Mutations in an antibody Fv modelled against cytochrome c6

A lone tryptophan was the only aromatic residue in the site examined on cytochrome c6 from Euglena gracilis, a surface made mostly of loops. All structures and binding outcomes described here came from prediction, and none was measured.

Target sequence: GGADVFADNCSTCHVNGGNVISAGKVLSKTAIEEYLDGGYTKEAIEYQVRNGKGPMPAWEGVLSEDEIVAVTDYVYTQAGGAWANVS

Starting Fv: VH: QVQLVQSGAEVKKPGSSVKVSCKASGYTFTDYYINWVRQAPGQGLEYLGIISPDGTADNYNEKFKGRVTITADKSTSTAYMELSSLRSEDTAVYYCARLDGEADEPFSFNFVWGQGTMVTVSS VL: DVVMTQSPLSLPVTLGQPASISCRSSQSLTLGGSYNLLYWFQQRPGQSPRRLIYQASNLASGVPDRFSGSGSGTDFTLKISRVEAEDVGVYYCMQLRKIPYTFGQGTKLEIK

Structure prediction before any mutation:
């Protein structure tokens, strides 16, 4: 599922919803609203997963369509929940 | 110049706890994560965990998750590692290390290391 | 956890001769299809570790070019083309692909 996809691929840099490359550009709802084009929406999160941004690699063609959808849903849920206070 | 200065050596009895500090200077503390690594005498390096500079995003090596607490205080630019229920096997040099990533060279991942803190656990 | 296995664990070398250290991981260290998140460190006696190689094959700044790294996926190699007296120490591979980050056991390089 999405948690496994995140653990296998995204957590390299997004340790527990953080960001080891750019501290402060984390995966909380507040940070996503601030830094992500399109704000806190599944569509915007999915777009960034597919296309990357700066040091974040593009995952289009590397992850399957199901994996991209699953990890997008996972990030969305965690950002509003468990990662809401990450900064 | 970038420096991580750790607290001094400790001698502890089994069953007690130790808290090692790591004071950062020469850079913007909130830009970088702090890692903790230990090395028993004559042995290899062992990873303990990582903390964001504001203390809100952490991860611990599961081997130590019940006994290790890693924290950060951005107001003093200091990270801490506390290990509880000490055993003789916990005798080691404990290092803090700043994880250094580069925006224009992704995944360069350098560590800037503290000088190390010797913790000796003996009865 | 990703298990990192180094070979050999002890490496006596004659001055001026080449040295080679192998590192294998229990899982692929490839991220995004192109990055190999394998790093080599040198630890001289009494010192903190020093990065030699990043991303499997890139020489870190200030490291002599007699050091080189190669490999991908799960198999990696550190080479020293001509060992010098200052190269004595313990060499570690480290993976930063998955938390917790893990090290190989270390390879102690000695002059024989």
């Amino acid at each position: 599922g999405g948690a496994d996809v995140f653990a296998d691929n995204c957590s390299t840099c997004h340790v527990n919803g953080g960001n080891v490359i750019s501290a402060g550009k984390v995966l909380s709802k507040t940070a996503i609203e601030e830094y992500l084009d399109g704000g806190y929406t599944k569509e915007a999160i999915e777009y960034q997963v597919r296309n990357g941004k700066g040091p974040m690699p593009a995952w289009e063609g590397v992850l399957s369509e199901d994996e991209i959808v699953a990890v997008t849903d996972y990030v969305y849920t965690q950002a509003g929940g468990a990662w809401a206070n990450v900064s | 110049q970038v420096q991580l200065v750790q607290s001094g050596a400790e001698v502890k009895k089994p069953g007690s706890s130790v808290k090692v500090s790591c004071k950062a200077s020469g850079y913007t503390f909130t830009d970088y994560y702090i890692n903790w690594v230990r090395q028993a005498p004559g042995q290899g390096l062992e990873y303990l965990g990582i903390i964001s500079p504001d203390g809100t995003a952490d991860n611990y090596n599961e081997k130590f998750k019940g006994r290790v607490t890693i924290t950060a205080d951005k107001s003093t630019s200091t990270a801490y590692m506390e290990l509880s229920s000490l055993r003789s096997e916990d005798t080691a040099v404990y290092y803090c290390a700043r994880l250094d990533g580069e925006a224009d060279e992704p995944f360069s991942f350098n560590f800037v290391w503290g000088q190390g803190t010797m913790v000796t656990v003996s009865s | 956890d990703v298990v990192m296995t180094q070979s050999p664990l002890s490496l006596p070398v004659t001055l001026g001769q080449p040295a080679s250290i192998s590192c294998r991981s229990s899982q692929s260290l490839t991220l995004g299809g192109s990055y190999n998140l394998l790093y080599w460190f040198q630890q001289r006696p009494g010192q903190s570790p020093r990065r030699l190689i990043y991303q499997a094959s890139n020489l870190a700044s200030g490291v002599p070019d007699r050091f080189s790294g190669s490999g991908s996926g799960t198999d990696f190699t550190l080479k020293i083309s001509r060992v010098e007296a200052e190269d004595v120490g313990v060499y570690y591979c480290m993976q930063l692909r998955k938390i917790p980050y893990t090290f190989g056991q270390g390879t102690k390089l000695e002059i024989k």

Residues were numbered sequentially along each chain, not by an antibody scheme. Each mutant was made from, and compared with, the parent sequence, meaning the best design at that point.

1. Heavy-chain D31→E and F107→A were combined with light-chain R97→T. The aspartate had grazed target A23, the phenylalanine had rested on target C13, and the arginine had hydrogen-bonded to target D8 and T12. Predicted binding was indistinguishable from that of the parent sequence, which was kept. The glutamate and alanine made backbone hydrogen bonds to target A23 and P55, respectively, while the threonine scarcely reached target T12. Gains and losses may have cancelled.

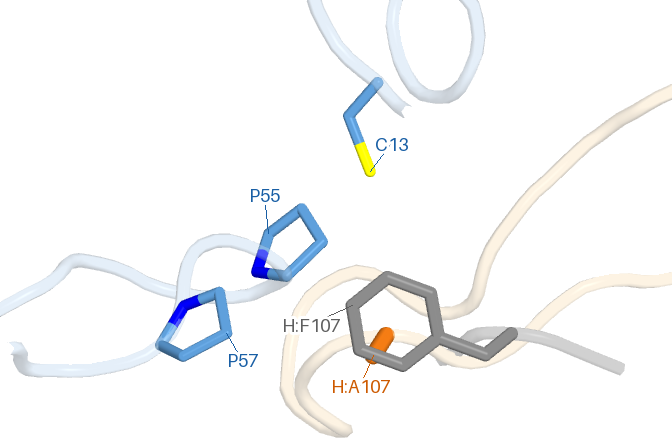
Heavy-chain F107→A near target C13, P55 and P57, with the old side chain gray, the new one orange and target residues blue. Here and below, any dashes link polar atoms that lie close in one sampled model; a bond that most other predictions lack is treated as absent in the text.

2. Heavy-chain F109→W replaced a CDR-H3 residue that lay against target I21. The mutant was a predicted improvement and became the parent sequence. Tryptophan kept that contact and extended to target T12 and C13, while heavy-chain L99 also reached target I21. The larger indole ring probably bridged the helix and neighbouring loop more fully than a phenyl ring could.

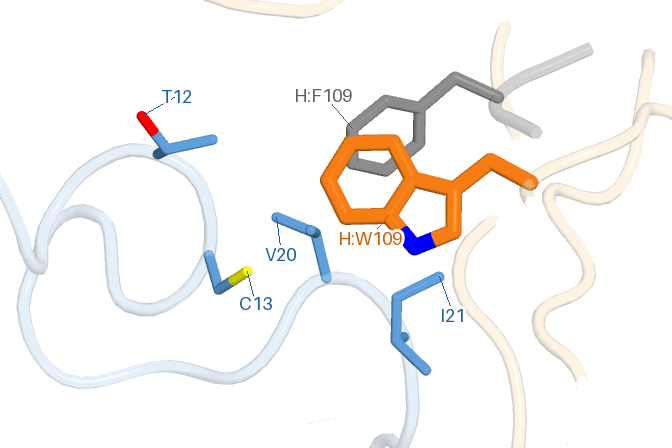
Heavy-chain F109→W with target T12, C13, V20 and I21.

3. Heavy-chain A57→V in CDR-H2 accompanied light-chain G32→A and G33→N in CDR-L1. Light-chain G32 had brushed target W59 and V62, and the other two had no persistent contact. With these mutations in place, the Fv was predicted to outperform the parent sequence, and all three were carried forward. Valine packed against target V86, alanine remained peripheral, and asparagine met target W59 and V62 and hydrogen-bonded to the target A58 backbone. Added nonpolar contact may have helped, but this mutant did not separate the contributions.

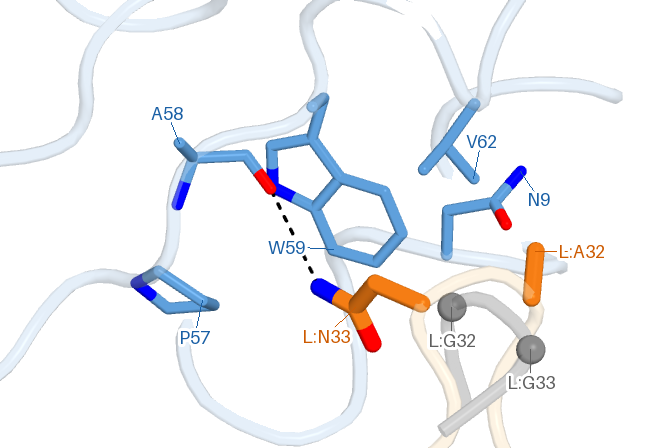
Light-chain G32→A and G33→N with target N9, P57, A58, W59 and V62.

4. Heavy-chain W109→F removed the indole, which now covered target T12, C13, V20 and I21. Binding was expected to decrease, so the parent sequence was retained. Phenylalanine reached only target C13 and I21, suggesting that the smaller ring left this largely nonpolar patch underfilled.

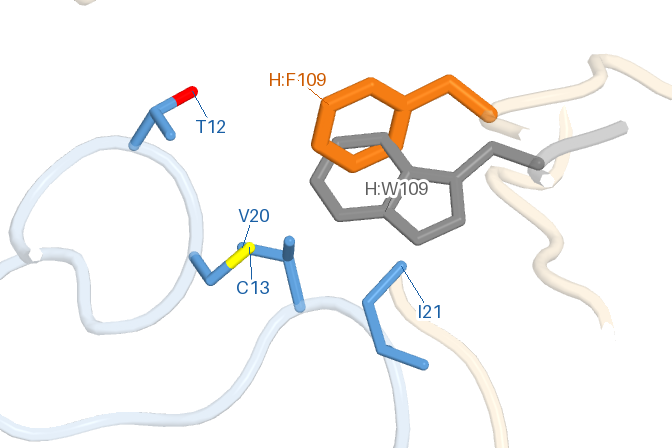
Heavy-chain W109→F with target T12, C13, V20 and I21.

5. Heavy-chain D58→Y altered a CDR-H2 residue whose backbone hydrogen-bonded to target N16. Predicted binding went down, and the mutation was dropped. Tyrosine preserved that bond, packed against target G18 and V86, and bonded to the target S87 backbone. However, heavy-chain D54 and T56 each lost a hydrogen bond to target S87, and heavy-chain V57 left target V86. The bulky ring apparently gained its contacts at the expense of its neighbours.

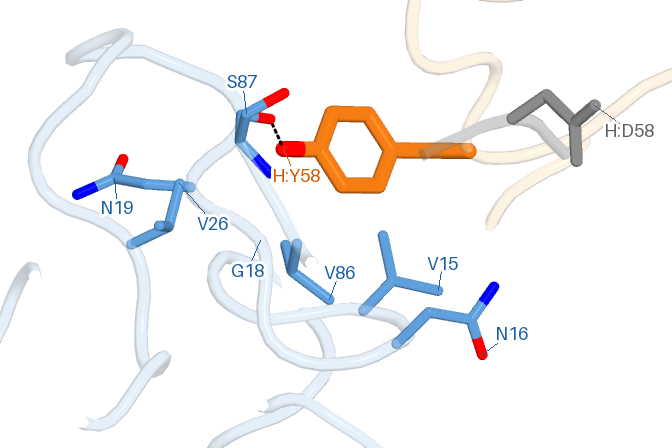
Heavy-chain D58→Y with target residues including N16, G18, V86 and S87.

6. Light-chain N33→G removed the side chain at a position contacting target W59, V62 and the A58 backbone. A slight enhancement of predicted binding followed, and this mutant became the parent sequence. Glycine only skimmed target V62, but light-chain L31 regained target N9 and T12, and heavy-chain F107 regained target C13. Its flexibility may have let the surrounding residues settle. The gain in mutant 3 therefore probably came from heavy-chain A57→V, light-chain G32→A or both.

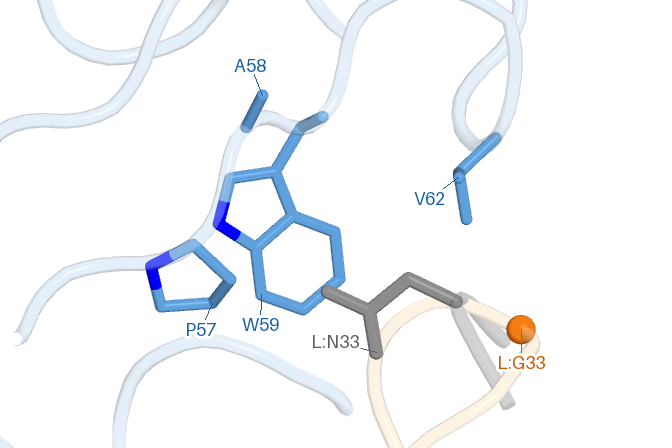
Light-chain N33→G with target P57, A58, W59 and V62.

7. Heavy-chain W109→F was made in the new parent sequence, where tryptophan still spanned target T12, C13, V20 and I21. Modelled binding was probably looser, and tryptophan stayed. Phenylalanine held only target I21, while heavy-chain I50 and L99 lost target V20 and I21, respectively. Reduced coverage of the patch was again the likely cause.

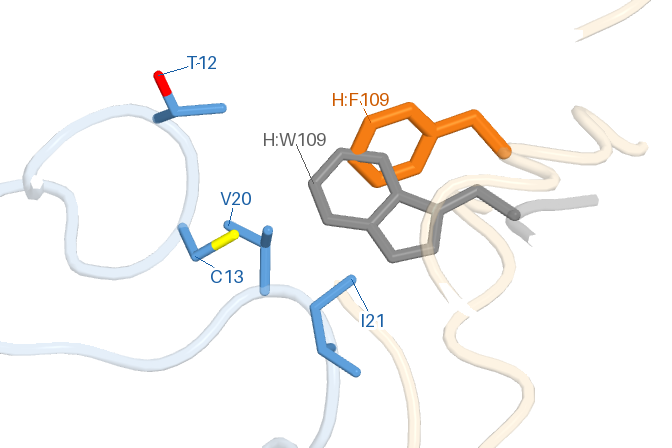
Heavy-chain W109→F beside target T12, C13, V20 and I21.

8. Heavy-chain W109→F was joined by light-chain G33→N and R97→K. The tryptophan had covered the same patch, the glycine had grazed target V62, and the arginine had hydrogen-bonded to target D8 and T12. The prediction was a large regression, and none of the mutations was kept. Phenylalanine touched only target C13 and I21, lysine made none of the arginine's hydrogen bonds, and asparagine lay against target W59 and V62. Loosening both chains around target T12 may have compounded the cost, although no single mutation could be blamed for its size.

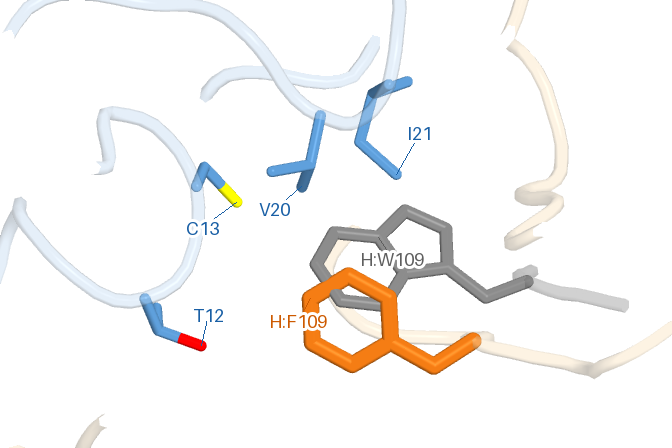
Heavy-chain W109→F and the surrounding target T12, C13, V20 and I21.

9. Heavy-chain D54→S shortened a CDR-H2 residue that hydrogen-bonded to target S87, the last residue of that chain. With serine in place, the Fv matched the parent sequence in predicted binding, and the mutation was not adopted. Serine bonded to both the side chain and backbone of target S87, so a small polar group seemed sufficient without the negative charge.

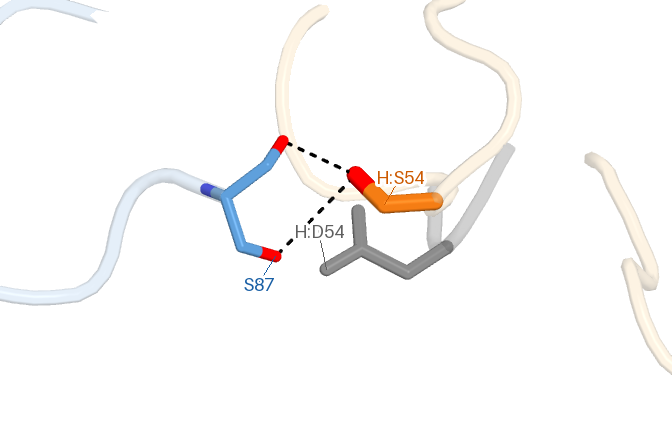
Heavy-chain D54→S with target S87.

10. Heavy-chain T30→L changed a CDR-H1 residue in marginal contact with target A23. Binding was expected to stay level, and the parent sequence stood. Leucine made the same glancing contact, probably because this rim position offered a larger nonpolar side chain little to pack against.

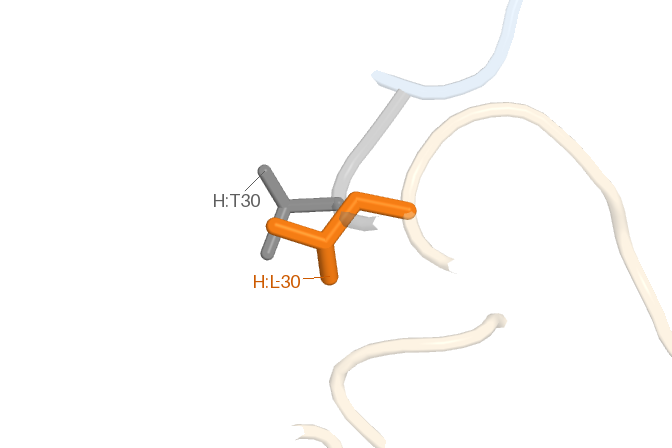
Heavy-chain T30→L, with no target residue close enough to be drawn.

11. Light-chain R97→K was made alone in CDR-L3, where arginine had bonded to the target D8 backbone and, through both side chain and backbone, to target T12. Predicted binding was flat, and arginine was retained. Lysine kept only the backbone hydrogen bond to target T12. The arginine's side-chain bonds thus appeared dispensable, at least with heavy-chain W109 and light-chain G33 present.

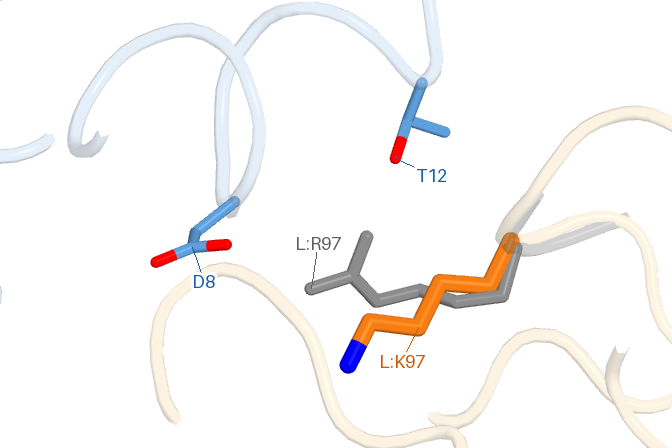
Light-chain R97→K with target D8 and T12.

12. Light-chain L31→H replaced a CDR-L1 leucine nestled against target N9, T12 and W59. No net effect on binding was predicted, and the parent sequence was unchanged. Histidine maintained that packing and added a hydrogen bond to the target N9 backbone, but heavy-chain F107 and W109 both lost target C13. Those losses may have offset the new bond.

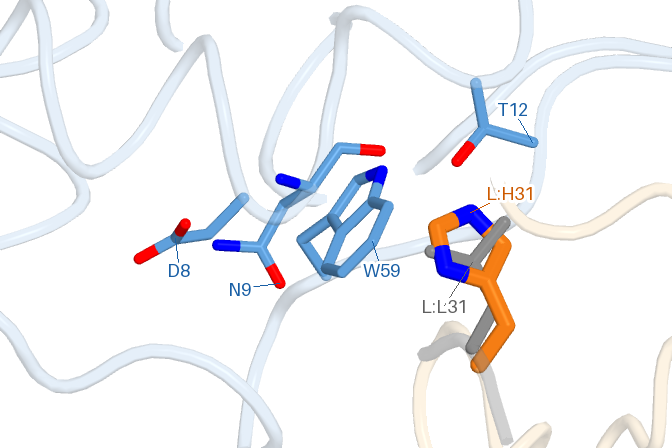
Light-chain L31→H with target D8, N9, T12 and W59.

13. Heavy-chain I34→M, F107→G and W109→F were introduced together. The CDR-H1 isoleucine had no stable target contact, the phenylalanine had touched target C13 and P57, and the tryptophan had covered target T12, C13, V20 and I21. Modelled binding was looser, and the mutant was set aside. Methionine likewise made no lasting contact, glycine merely brushed target P55, and the new phenylalanine reached only target V20 and I21. Lost aromatic packing around target C13 was a plausible cause, though the mutations were not separated here.

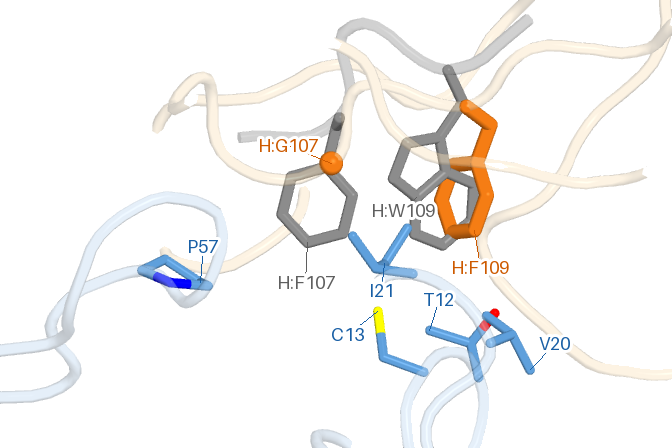
Heavy-chain W109→F and F107→G with target T12, C13, V20, I21 and P57.

14. Light-chain R97→F put an aromatic ring in place of the arginine bonded to target D8 and T12. The result was a predicted regression, and the parent sequence was kept. Phenylalanine retained only the backbone bond to target T12, just as lysine had in mutant 11, so the contacts did not explain the difference. A rigid hydrophobic ring may have suited this polar, acidic surface poorly.

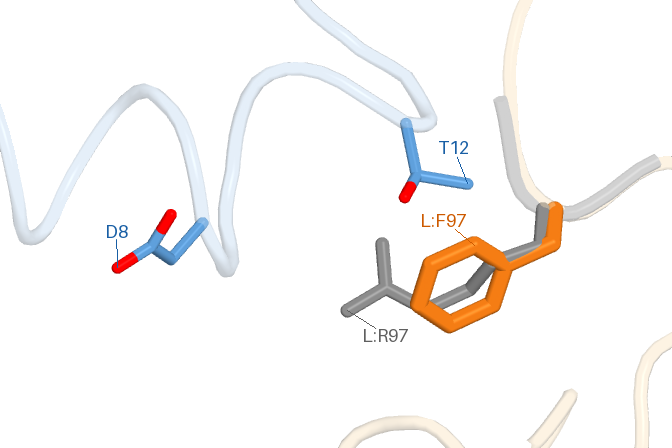
Light-chain R97→F with target D8 and T12.

15. Light-chain L31→F enlarged the residue lying against target N9, T12 and W59. With phenylalanine in place, the Fv probably underperformed the parent sequence in predicted binding, and leucine was retained. The ring kept target T12 and W59 but exchanged target N9 for C13, perhaps because it was too bulky to sit as leucine had. Heavy-chain contacts with target V20, I21 and A23 also lapsed, but the same losses had carried no evident penalty in mutants 9 and 10.

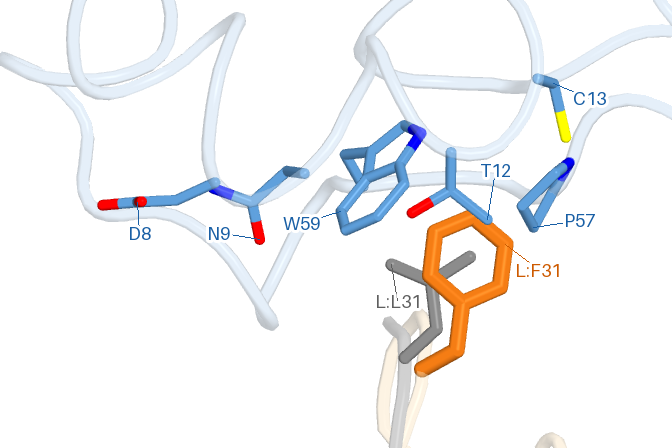
Light-chain L31→F with target residues including N9, T12, C13 and W59.

The best design overall was mutant 6, which carried heavy-chain A57→V and F109→W and light-chain G32→A. It was predicted to bind far better than the starting Fv, and its interface was modelled with confidence.

Final Fv: VH: QVQLVQSGAEVKKPGSSVKVSCKASGYTFTDYYINWVRQAPGQGLEYLGIISPDGTVDNYNEKFKGRVTITADKSTSTAYMELSSLRSEDTAVYYCARLDGEADEPFSWNFVWGQGTMVTVSS VL: DVVMTQSPLSLPVTLGQPASISCRSSQSLTLAGSYNLLYWFQQRPGQSPRRLIYQASNLASGVPDRFSGSGSGTDFTLKISRVEAEDVGVYYCMQLRKIPYTFGQGTKLEIK

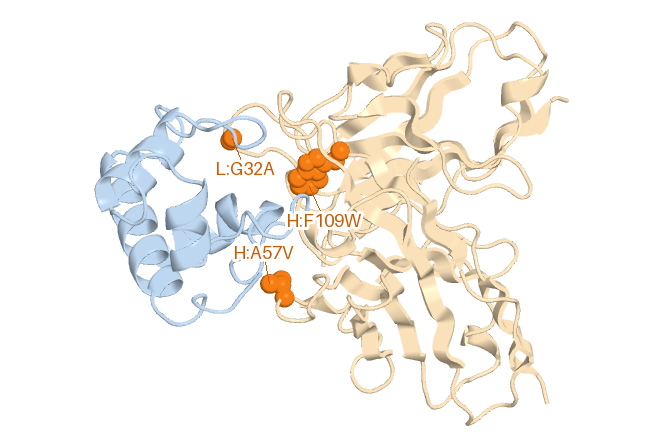
The final complex, with the target pale blue, the Fv pale orange and the side chains that differ from the start shown as orange spheres.

The predictions most clearly favored tryptophan at heavy-chain position 109, spanning target T12, C13, V20 and I21, with heavy-chain Y33, I50, L99 and F107 supplying aromatic and aliphatic packing around it. They also favored small nonpolar side chains at heavy-chain 57 and light-chain 32, although these were never tested apart. In the final model, the valine met target V86 and the alanine met target P57 and W59.

Around that core, the favored design presented small hydrogen-bonding residues to target S87, with threonine at heavy-chain 56 and aspartate at heavy-chain 54, where serine did as well. The predictions preferred arginine or lysine at light-chain 97 beside target D8 and T12, leucine or histidine at light-chain 31 against target W59, and, slightly, glycine over asparagine at light-chain 33. They disfavored shrinking heavy-chain W109 to phenylalanine, and placing a bulky aromatic ring at heavy-chain 58, light-chain 97 or, less certainly, light-chain 31. Extra contacts at one residue did not improve predicted binding reliably when its neighbours lost theirs.